The surface this binder covers is a mixed patch of helices and loops. A phenylalanine and an isoleucine stand side by side at its greasy centre, with another phenylalanine and several alanines nearby. Histidines, an asparagine and a lysine make one edge polar, and an arginine, a serine and a tyrosine line the other. The target is the epsilon subunit of DNA polymerase III from Heliobacteriaceae, the proofreading part of the replication machinery, and the binder is a nanobody. Everything below, structures and changes in binding alike, is a computational model's prediction; none of it was observed in an experiment.

Target sequence: MDFVAIDFETANSYRNSACAVGITIVKNGQIEASHAWLIRPPKLYFQFTFIHGITIDDVRHQPTFGDLWPTLLPYLQGQILAAHNVSFDKSVLAATLAYYQLPPLAASWLCTVELSRKAWPDLHNHKLNTVAEYLGVNLNHHEARSDSIAAAQIVLHAGRQSKSITIQDIIAKHDLTRYLMNYPEIS

Starting nanobody: QVQLVESGGGLVQAGGSLRLSCAASGSLDDFYLIGWYRQAPGKQRELVAVITYDGILYYADSVEGRSTISSDNAKNTVYLQLSSLKPEDTAVYYCNAVPLDGVDPDEGADYWGQGTQVTVSS

A model of the two together, with the target as the first chain:
Amino acid sequence: MDFVAIDFETANSYRNSACAVGITIVKNGQIEASHAWLIRPPKLYFQFTFIHGITIDDVRHQPTFGDLWPTLLPYLQGQILAAHNVSFDKSVLAATLAYYQLPPLAASWLCTVELSRKAWPDLHNHKLNTVAEYLGVNLNHHEARSDSIAAAQIVLHAGRQSKSITIQDIIAKHDLTRYLMNYPEIS
Amino acid sequence: QVQLVESGGGLVQAGGSLRLSCAASGSLDDFYLIGWYRQAPGKQRELVAVITYDGILYYADSVEGRSTISSDNAKNTVYLQLSSLKPEDTAVYYCNAVPLDGVDPDEGADYWGQGTQVTVSS
């Protein structure tokens, strides 16, 4: 079971405003590594510091997403990407790549919100903090590394519970074929 | 387009309580965040309280311990309960929502209600 969980934090309501990204790399059903980077967004206009604690001063001298992409791409290329609410993280990635005139990433996406709804239907909601608490996963919420670890743990717990060996097994056993989202563009 | 309609404002004595309501025209699950800002005359608009899409609650320091934000997903409504009200809480209170899927280039902006006046008499 191999995949990469990803989480973005955004500075403002514009989708190209990524100011942090966290990834958690899973190989052979085990978390191999977790990384996080601060990002200088296109504009130093911050609406969401109260959510994630990231300020203009934290990012002023950090690389842009365009600068970071050569470091990120080797981790993501050829991988299934997991995110808690894929619509958000997929749109952030697409918008920031487009802003820096970079090609779209061809990837298959697994939504851990939708996986959680199938795996644990009796929870009162399937927000990241609710699912993490149910699974006993430590969460420093709105910290990109911690959020990406929690998303990875959701996949791993659902896999163990369903006795799945591959992501394809998880998708099949949880009836997620209609929720698997592929990037439409291929390089 | 999302429409946000505030209600529940009015005149209240210092030390009193109010509950503000914000009814959204769509599902609350479609928002990255929804909550409340306020603007007193001659001042900048400031955060009061929000609920994020992942269920975390945030409160401004000025209202922490005196306010509770909550939601009713069946009614697509967010509530702000204010207690121990002070004259400095006098302001227009605005509902604010940021969409989860902001794919339109012109839609990178948030949605705002028309506001409801809260006046706290001493």
């Amino acid at each position: 079971m191999d995949f990469v969980a990803i989480d973005f934090e955004t500075a403002n309501s514009y989708r190209n405003s990524a100011c942090a990204v966290g990834i958690t790399i899973v190989k052979n059903g085990q978390i191999e590594a977790s990384h996080a980077w601060l990002i200088r967004p296109p504009k130093l206009y911050f609406q969401f510091t109260f959510i994630h604690g990231i300020t203009i001063d934290d990012v002023r001298h950090q690389p842009t997403f365009g600068d970071l992409w050569p470091t990120l791409l080797p981790y993501l290329q050829g991988q299934i990407l997991a995110a808690h609410n894929v619509s958000f993280d997929k749109s952030v990635l697409a918008a920031t790549l487009a802003y820096y005139q970079l090609p779209p990433l061809a990837a298959s996406w697994l939504c851990t919100v939708e996986l959680s709804r199938k795996a644990w239907p009796d929870l009162h909601n399937h927000k990241l903090n609710t699912v993490a608490e149910y699974l006993g996963v430590n969460l420093n919420h709105h910290e990109a590394r911690s959020d990406s670890i929690a998303a990875a743990q959701i996949v791993l717990h659902a896999g163990r519970q369903s006795k799945s060996i591959t992501i394809q097994d998880i998708i099949a056993k949880h009836d997620l074929t209609r929720y698997l989202m592929n990037y439409p563009e291929i390089s | 387009q999302v429409q946000l309609v505030e209600s529940g404002g009015g005149l209240v004595q210092a030390g009193g309580s109010l509950r503000l309501s914000c009814a959204a025209s769509g599902s609350l699950d479609d928002f990255y965040l929804i909550g409340w800002y306020r603007q007193a005359p001659g001042k900048q608009r400031e955060l009061v309280a929000v609920i994020t899409y992942d269920g975390i609650l945030y409160y401004a320091d000025s209202v922490e311990g005196r306010s509770t934000i909550s939601s009713d997903n069946a009614k697509n409504t967010v509530y702000l309960q204010l207690s121990s009200l002070k004259p400095e809480d006098t302001a227009v209170y605005y509902c604010n929502a940021v969409p989860l899927d902001g794919v339109d280039p012109d839609e990178g902006a948030d949605y705002w209600g028309q506001g409801t006046q809260v006046t706290v008499s001493s």

In the starting model, the binder's Tyr32 (CDR1) lay against the target's Phe48, Ile51 and Phe88. From CDR2, Asp54 hydrogen-bonded to the target's His141 and His142, while Tyr58 covered Phe50 and Ile51. In CDR3, the backbones of Pro99 and Leu100 held the target's Arg15. This was the first baseline, and each design below is compared with the best one so far.

The first design carried four mutations: tyrosine 32 to tryptophan, tyrosine 53 to glutamate, aspartate 54 to leucine and glycine 108 to phenylalanine. For this variant, binding to the target probably deteriorated, so the baseline stayed. Tyr32 and Asp54 had the contacts just described, while Tyr53 and Gly108 only grazed the target. The model could not place the variant reliably, so there are no new contacts to compare. Leucine cannot hydrogen-bond to the histidines as aspartate did, which may have contributed, but the four changes can't be separated.

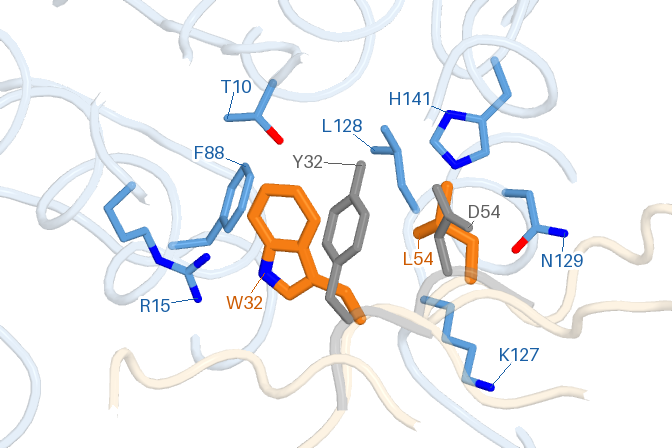
Tyrosine 32 to tryptophan and aspartate 54 to leucine, laid onto the earlier design's pose, with the old side chains gray, the new ones orange and target residues including Phe88, Asn129 and His141 blue. Dashes in these pictures mark polar contacts in a single prediction; the description keeps to bonds found in a majority of the models.

Next came glycine 102 to arginine in CDR3: a worse binder, by the model's estimate. The baseline was kept. Gly102 sat close to the target's Arg15 without gripping it, and the arginine variant had no dependable pose. A likely reason is that it brought a second positive charge up to Arg15.

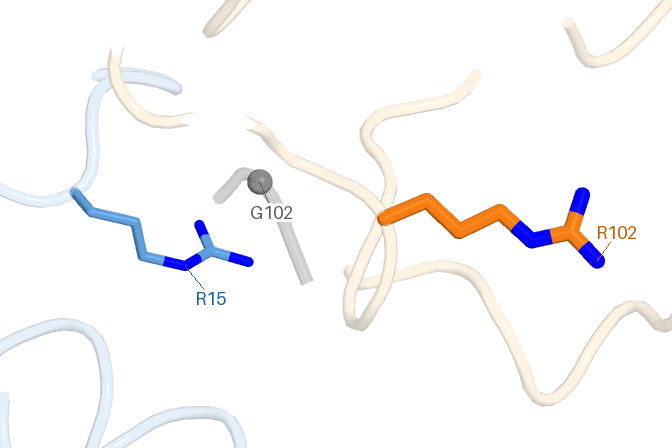
Glycine 102 to arginine, laid onto the earlier design's pose, beside the target's Arg15.

The third design changed aspartate 101 to alanine, also in CDR3. As a result of this mutation, predicted affinity increased, and the design became the baseline. Asp101 had made only light contact with the target's Arg15 and Ser87. Ala101 offered Arg15 a hydrogen bond from its backbone instead. Losing a negative charge next to an arginine would not normally be expected to help, so the new backbone bond is only a tentative explanation.

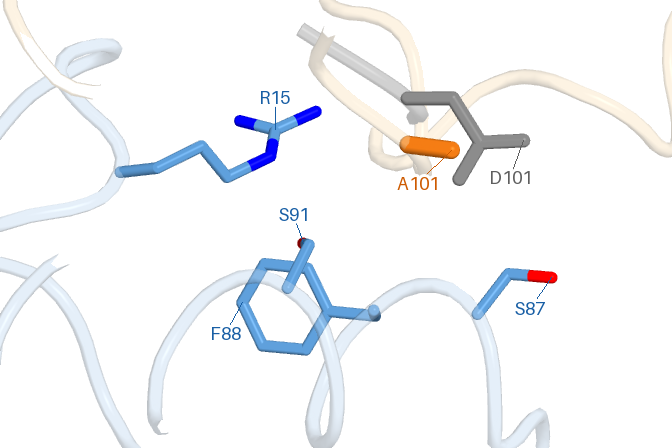
Aspartate 101 to alanine, with the target's Arg15, Ser87, Phe88 and Ser91.

The fourth design combined tyrosine 58 to methionine with glycine 108 to phenylalanine. Once these were made, the interaction with the target was undermined, according to the model, and the baseline stood. Tyr58 had covered the target's Phe50 and Ile51, and its side chain had hydrogen-bonded to the backbone of Ile51. Met58 kept only Phe50. Phe108 did settle against Ser13 and Tyr14, and the neighbouring CDR2 residues picked up backbone bonds to Asn129. Those gains apparently didn't compensate, perhaps because methionine has neither the aromatic ring nor the hydroxyl of tyrosine.

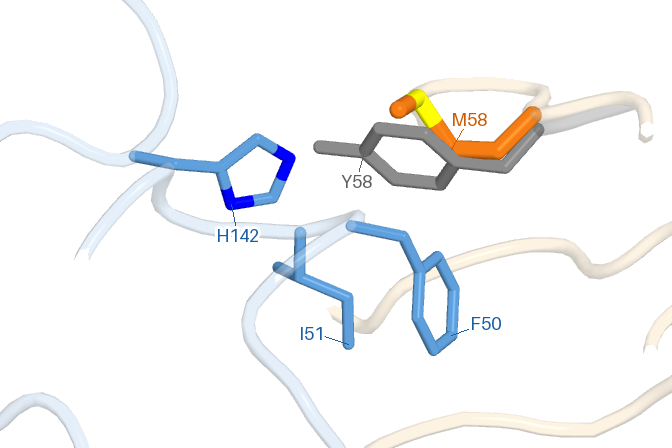
Tyrosine 58 to methionine, with the target's Phe50, Ile51 and His142.

The fifth design made four mutations: aspartate 54 to threonine, tyrosine 58 to phenylalanine, glycine 102 to alanine and glycine 108 to proline. For this variant, binding to the target probably improved, and it became the baseline. Thr54 kept the hydrogen bond to His142, added backbone bonds to Asn129 and touched Leu128. Phe58 gave up the bond to Ile51's backbone but still covered Phe50 and Ile51. Ala102 now rested on Arg15, and Pro108 on Tyr14. The added contacts fit the gain, though nothing shows which mutation earned it.

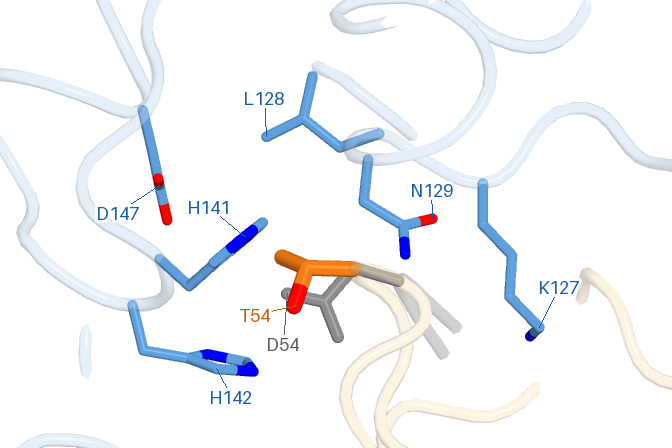
Aspartate 54 to threonine, with target residues including Leu128, Asn129, His141 and His142.

The sixth design was proline 99 to serine: no change in binding, as far as the model could tell, so it was not carried forward. Both residues used their backbone to hydrogen-bond to the target's Arg15, which probably explains why the side chain mattered so little. Nearby, Ala101 regained a backbone bond to Arg15 while Ala102 lost its contact there.

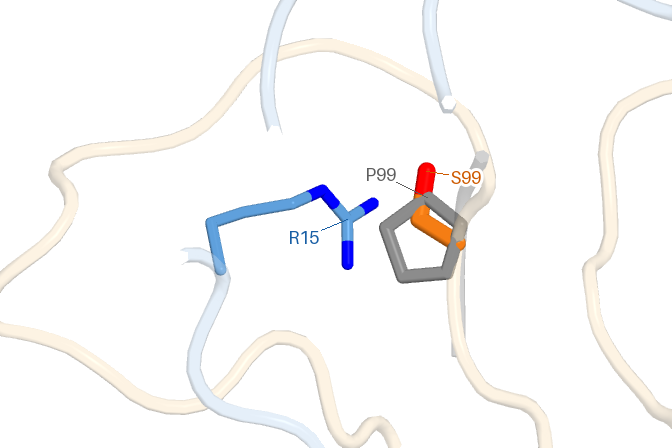
Proline 99 to serine, beside the target's Arg15.

The seventh design paired glycine 55 to aspartate with phenylalanine 58 back to tyrosine. As a result of the two mutations, predicted affinity decreased, and the baseline was retained. This one is surprising. Asp55 formed a salt bridge with the target's Lys127, and Tyr58 recovered its hydrogen bond to Ile51's backbone while still covering Phe50 and Ile51. The one visible loss was Gly55's backbone bond to Asn129. That may have mattered, but the contacts don't really account for the result.

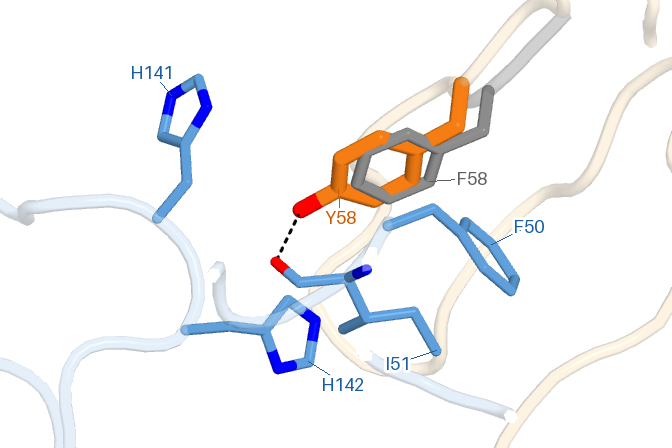
Phenylalanine 58 to tyrosine, with the target's Phe50, Ile51, His141 and His142.

The eighth design changed aspartate 29 to threonine and tyrosine 53 to tryptophan. Once these were made, the interaction with the target was badly undermined in the model's view, and the baseline stayed. Asp29, in CDR1, had formed a salt bridge with the target's Arg117. Tyr53 had hydrogen-bonded to Asp7 and lain against His142. The variant had no reliable pose. Threonine carries no charge to pair with Arg117, a plausible part of the damage, though tryptophan 53 may share the blame.

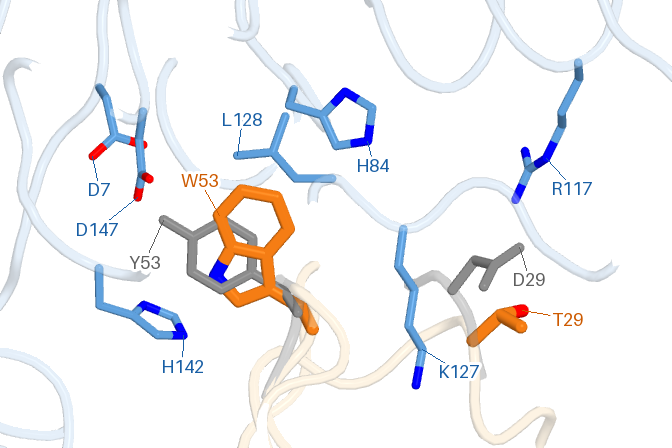
Tyrosine 53 to tryptophan and aspartate 29 to threonine, with target residues including Asp7, Arg117 and His142.

The ninth design joined tyrosine 32 to isoleucine and alanine 102 to tryptophan. For this variant, binding to the target probably deteriorated, and by a wide margin, so the baseline was unchanged. Tyr32 had covered the target's Phe48, Ile51 and Phe88, and Ala102 had rested on Arg15. Again the model found no trustworthy placement. Tryptophan is far bulkier than alanine and may not have fitted beside Arg15, but the two mutations weren't tested apart.

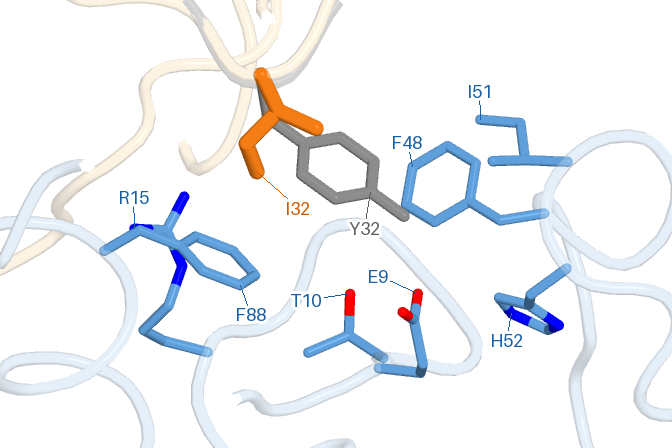
Tyrosine 32 to isoleucine, laid onto the earlier design's pose, with target residues including Phe48, Ile51 and Phe88.

The tenth design was threonine 52 to isoleucine with tyrosine 53 to histidine: a better binder, the model predicted, and the new baseline. The contacts alone wouldn't have suggested it. Thr52 had hydrogen-bonded to the target's His142 and touched Ile51, whereas Ile52 kept only Ile51. His53 lost the bond to Asp7 and hovered near Asn85, Lys127 and His142. One possible reason is that a greasy side chain suits Ile51 better than a polar one.

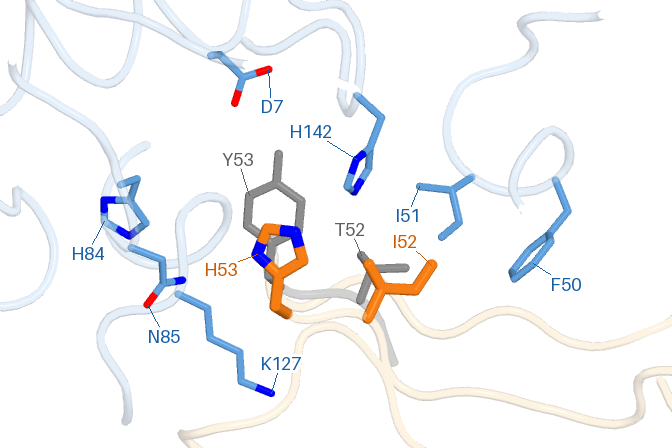
Tyrosine 53 to histidine and threonine 52 to isoleucine, with target residues including Asp7, Ile51, Asn85 and His142.

The eleventh design was a single CDR2 mutation, isoleucine 56 to serine. As a result, predicted affinity increased, and the baseline moved again. Ile56 had only lain against the target's His141. Ser56 hydrogen-bonded to both Asn129 and His142, so a small polar side chain probably matches this polar edge better than a greasy one.

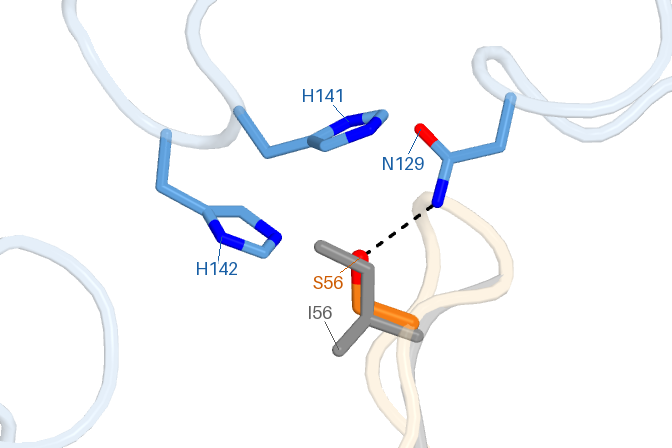
Isoleucine 56 to serine, with the target's Asn129, His141 and His142.

The twelfth design changed valine 103 to tyrosine. Once it was made, the interaction with the target was, by prediction, preserved as in the baseline, which stayed put. Val103 had no steady contact with the target, and Tyr103 merely brushed Ser91. The extra size apparently found little to hold.

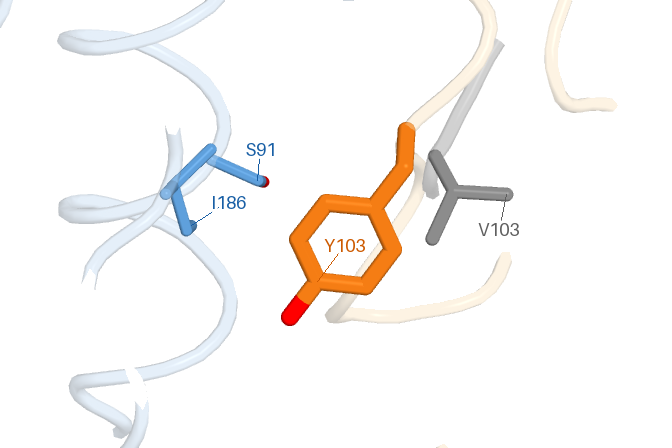
Valine 103 to tyrosine, with the target's Ser91 and Ile186.

The thirteenth design tested isoleucine 52 to lysine. For this variant, binding to the target probably deteriorated, and the baseline was kept. Ile52 had covered the target's Ile51 and His142. Lys52 still reached Ile51 but lost His142, while Tyr32 lost Phe48 and Ile51, and Thr54 its hydrogen bond to His142. A positive charge is likely a poor partner for greasy Ile51.

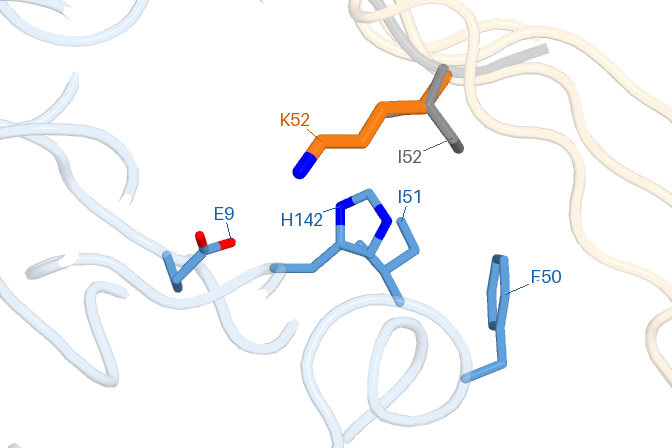
Isoleucine 52 to lysine, with the target's Glu9, Phe50, Ile51 and His142.

The fourteenth design had four mutations: aspartate 29 to glycine, isoleucine 51 to proline, serine 56 to glycine and aspartate 106 to threonine. The result: a much worse binder, by prediction, and no change of baseline. Gly29 lost the salt bridge to the target's Arg117, and Gly56 lost the hydrogen bonds to Asn129 and His142. The binder's Ile51 and Asp106 had only grazed the target. Glycine's lack of a side chain to replace those bonds probably hurt, but the shares can't be divided.

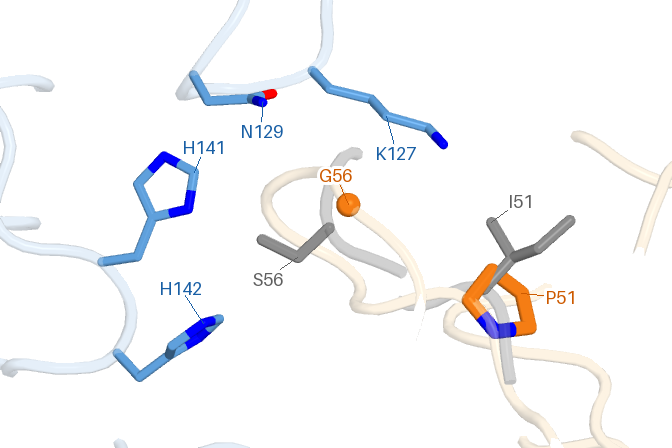
Serine 56 to glycine and isoleucine 51 to proline, with the target's Lys127, Asn129, His141 and His142.

The fifteenth design paired proline 105 to phenylalanine with aspartate 110 to glutamate. As a result of these mutations, predicted affinity increased, and the design became the baseline. Pro105 had touched only the target's Ala95; Phe105 covered Ala94, Ala95 and Ile186. Glu110 kept Asp110's contact and hydrogen bond with Ser13. The larger greasy surface at 105 is the likelier source of the gain, though the pair wasn't split.

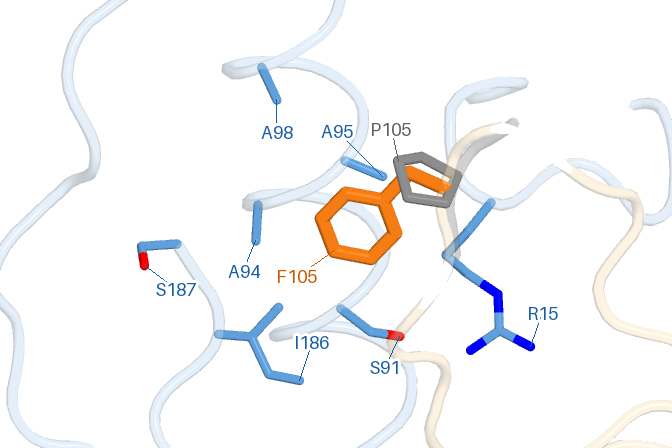
Proline 105 to phenylalanine, with target residues including Ala94, Ala95 and Ile186.

The last design was glutamate 107 to lysine. Once it was made, the interaction with the target was preserved as in the baseline, the model suggested, so the mutation was not adopted. Both side chains only grazed the target's Tyr14, which is uncharged, so reversing the charge probably had little to act on.

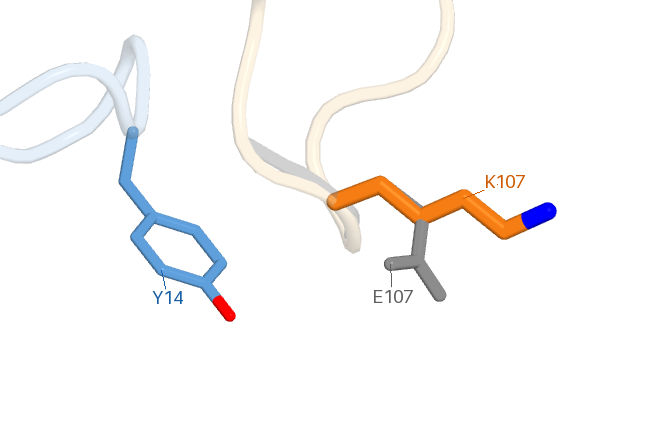
Glutamate 107 to lysine, beside the target's Tyr14.

The best design overall was therefore the fifteenth, with predicted binding far better than the start's.

Final nanobody: QVQLVESGGGLVQAGGSLRLSCAASGSLDDFYLIGWYRQAPGKQRELVAVIIHTGSLFYADSVEGRSTISSDNAKNTVYLQLSSLKPEDTAVYYCNAVPLAAVDFDEPAEYWGQGTQVTVSS

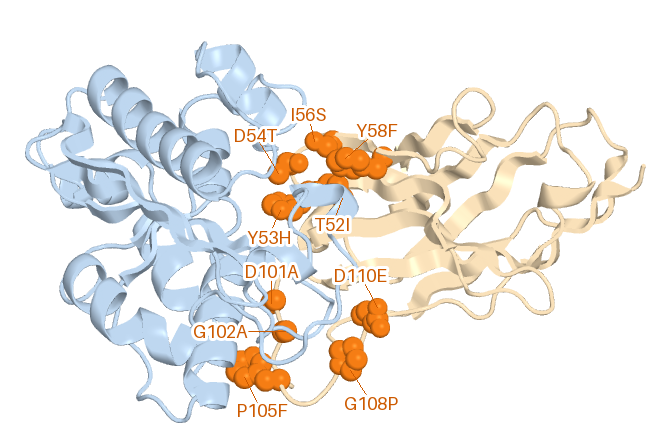
The whole final complex, with the target pale blue, the binder pale orange and the side chains that differ from the start shown as orange spheres.

So what does this target want from a binder? The predictions favor a greasy CDR2 centre: isoleucine at 52 rather than lysine, and an aromatic at 58 over Phe50 and Ile51. Phenylalanine 58 is in the best design, though its edge over tyrosine was never isolated. Toward Asn129 and His142, they favor small polar side chains: serine at 56, supported by a single mutation, and threonine at 54, which arrived in a group. Keep aspartate 29 opposite Arg117, since both designs that replaced it fared far worse, albeit with other changes. Tyrosine 32 also looks worth keeping, with the same caveat.

Around Arg15, keep CDR3 small and let its backbone do the bonding. Alanine 101 helped by itself, and alanine 102 came with a winning group, whereas arginine there did worse alone and tryptophan did worse in a pair. Phenylalanine at 105 seems to suit the alanines and Ile186. Positions 99, 103 and 107 tolerated the one change each was given, so they look like poor places to seek more affinity.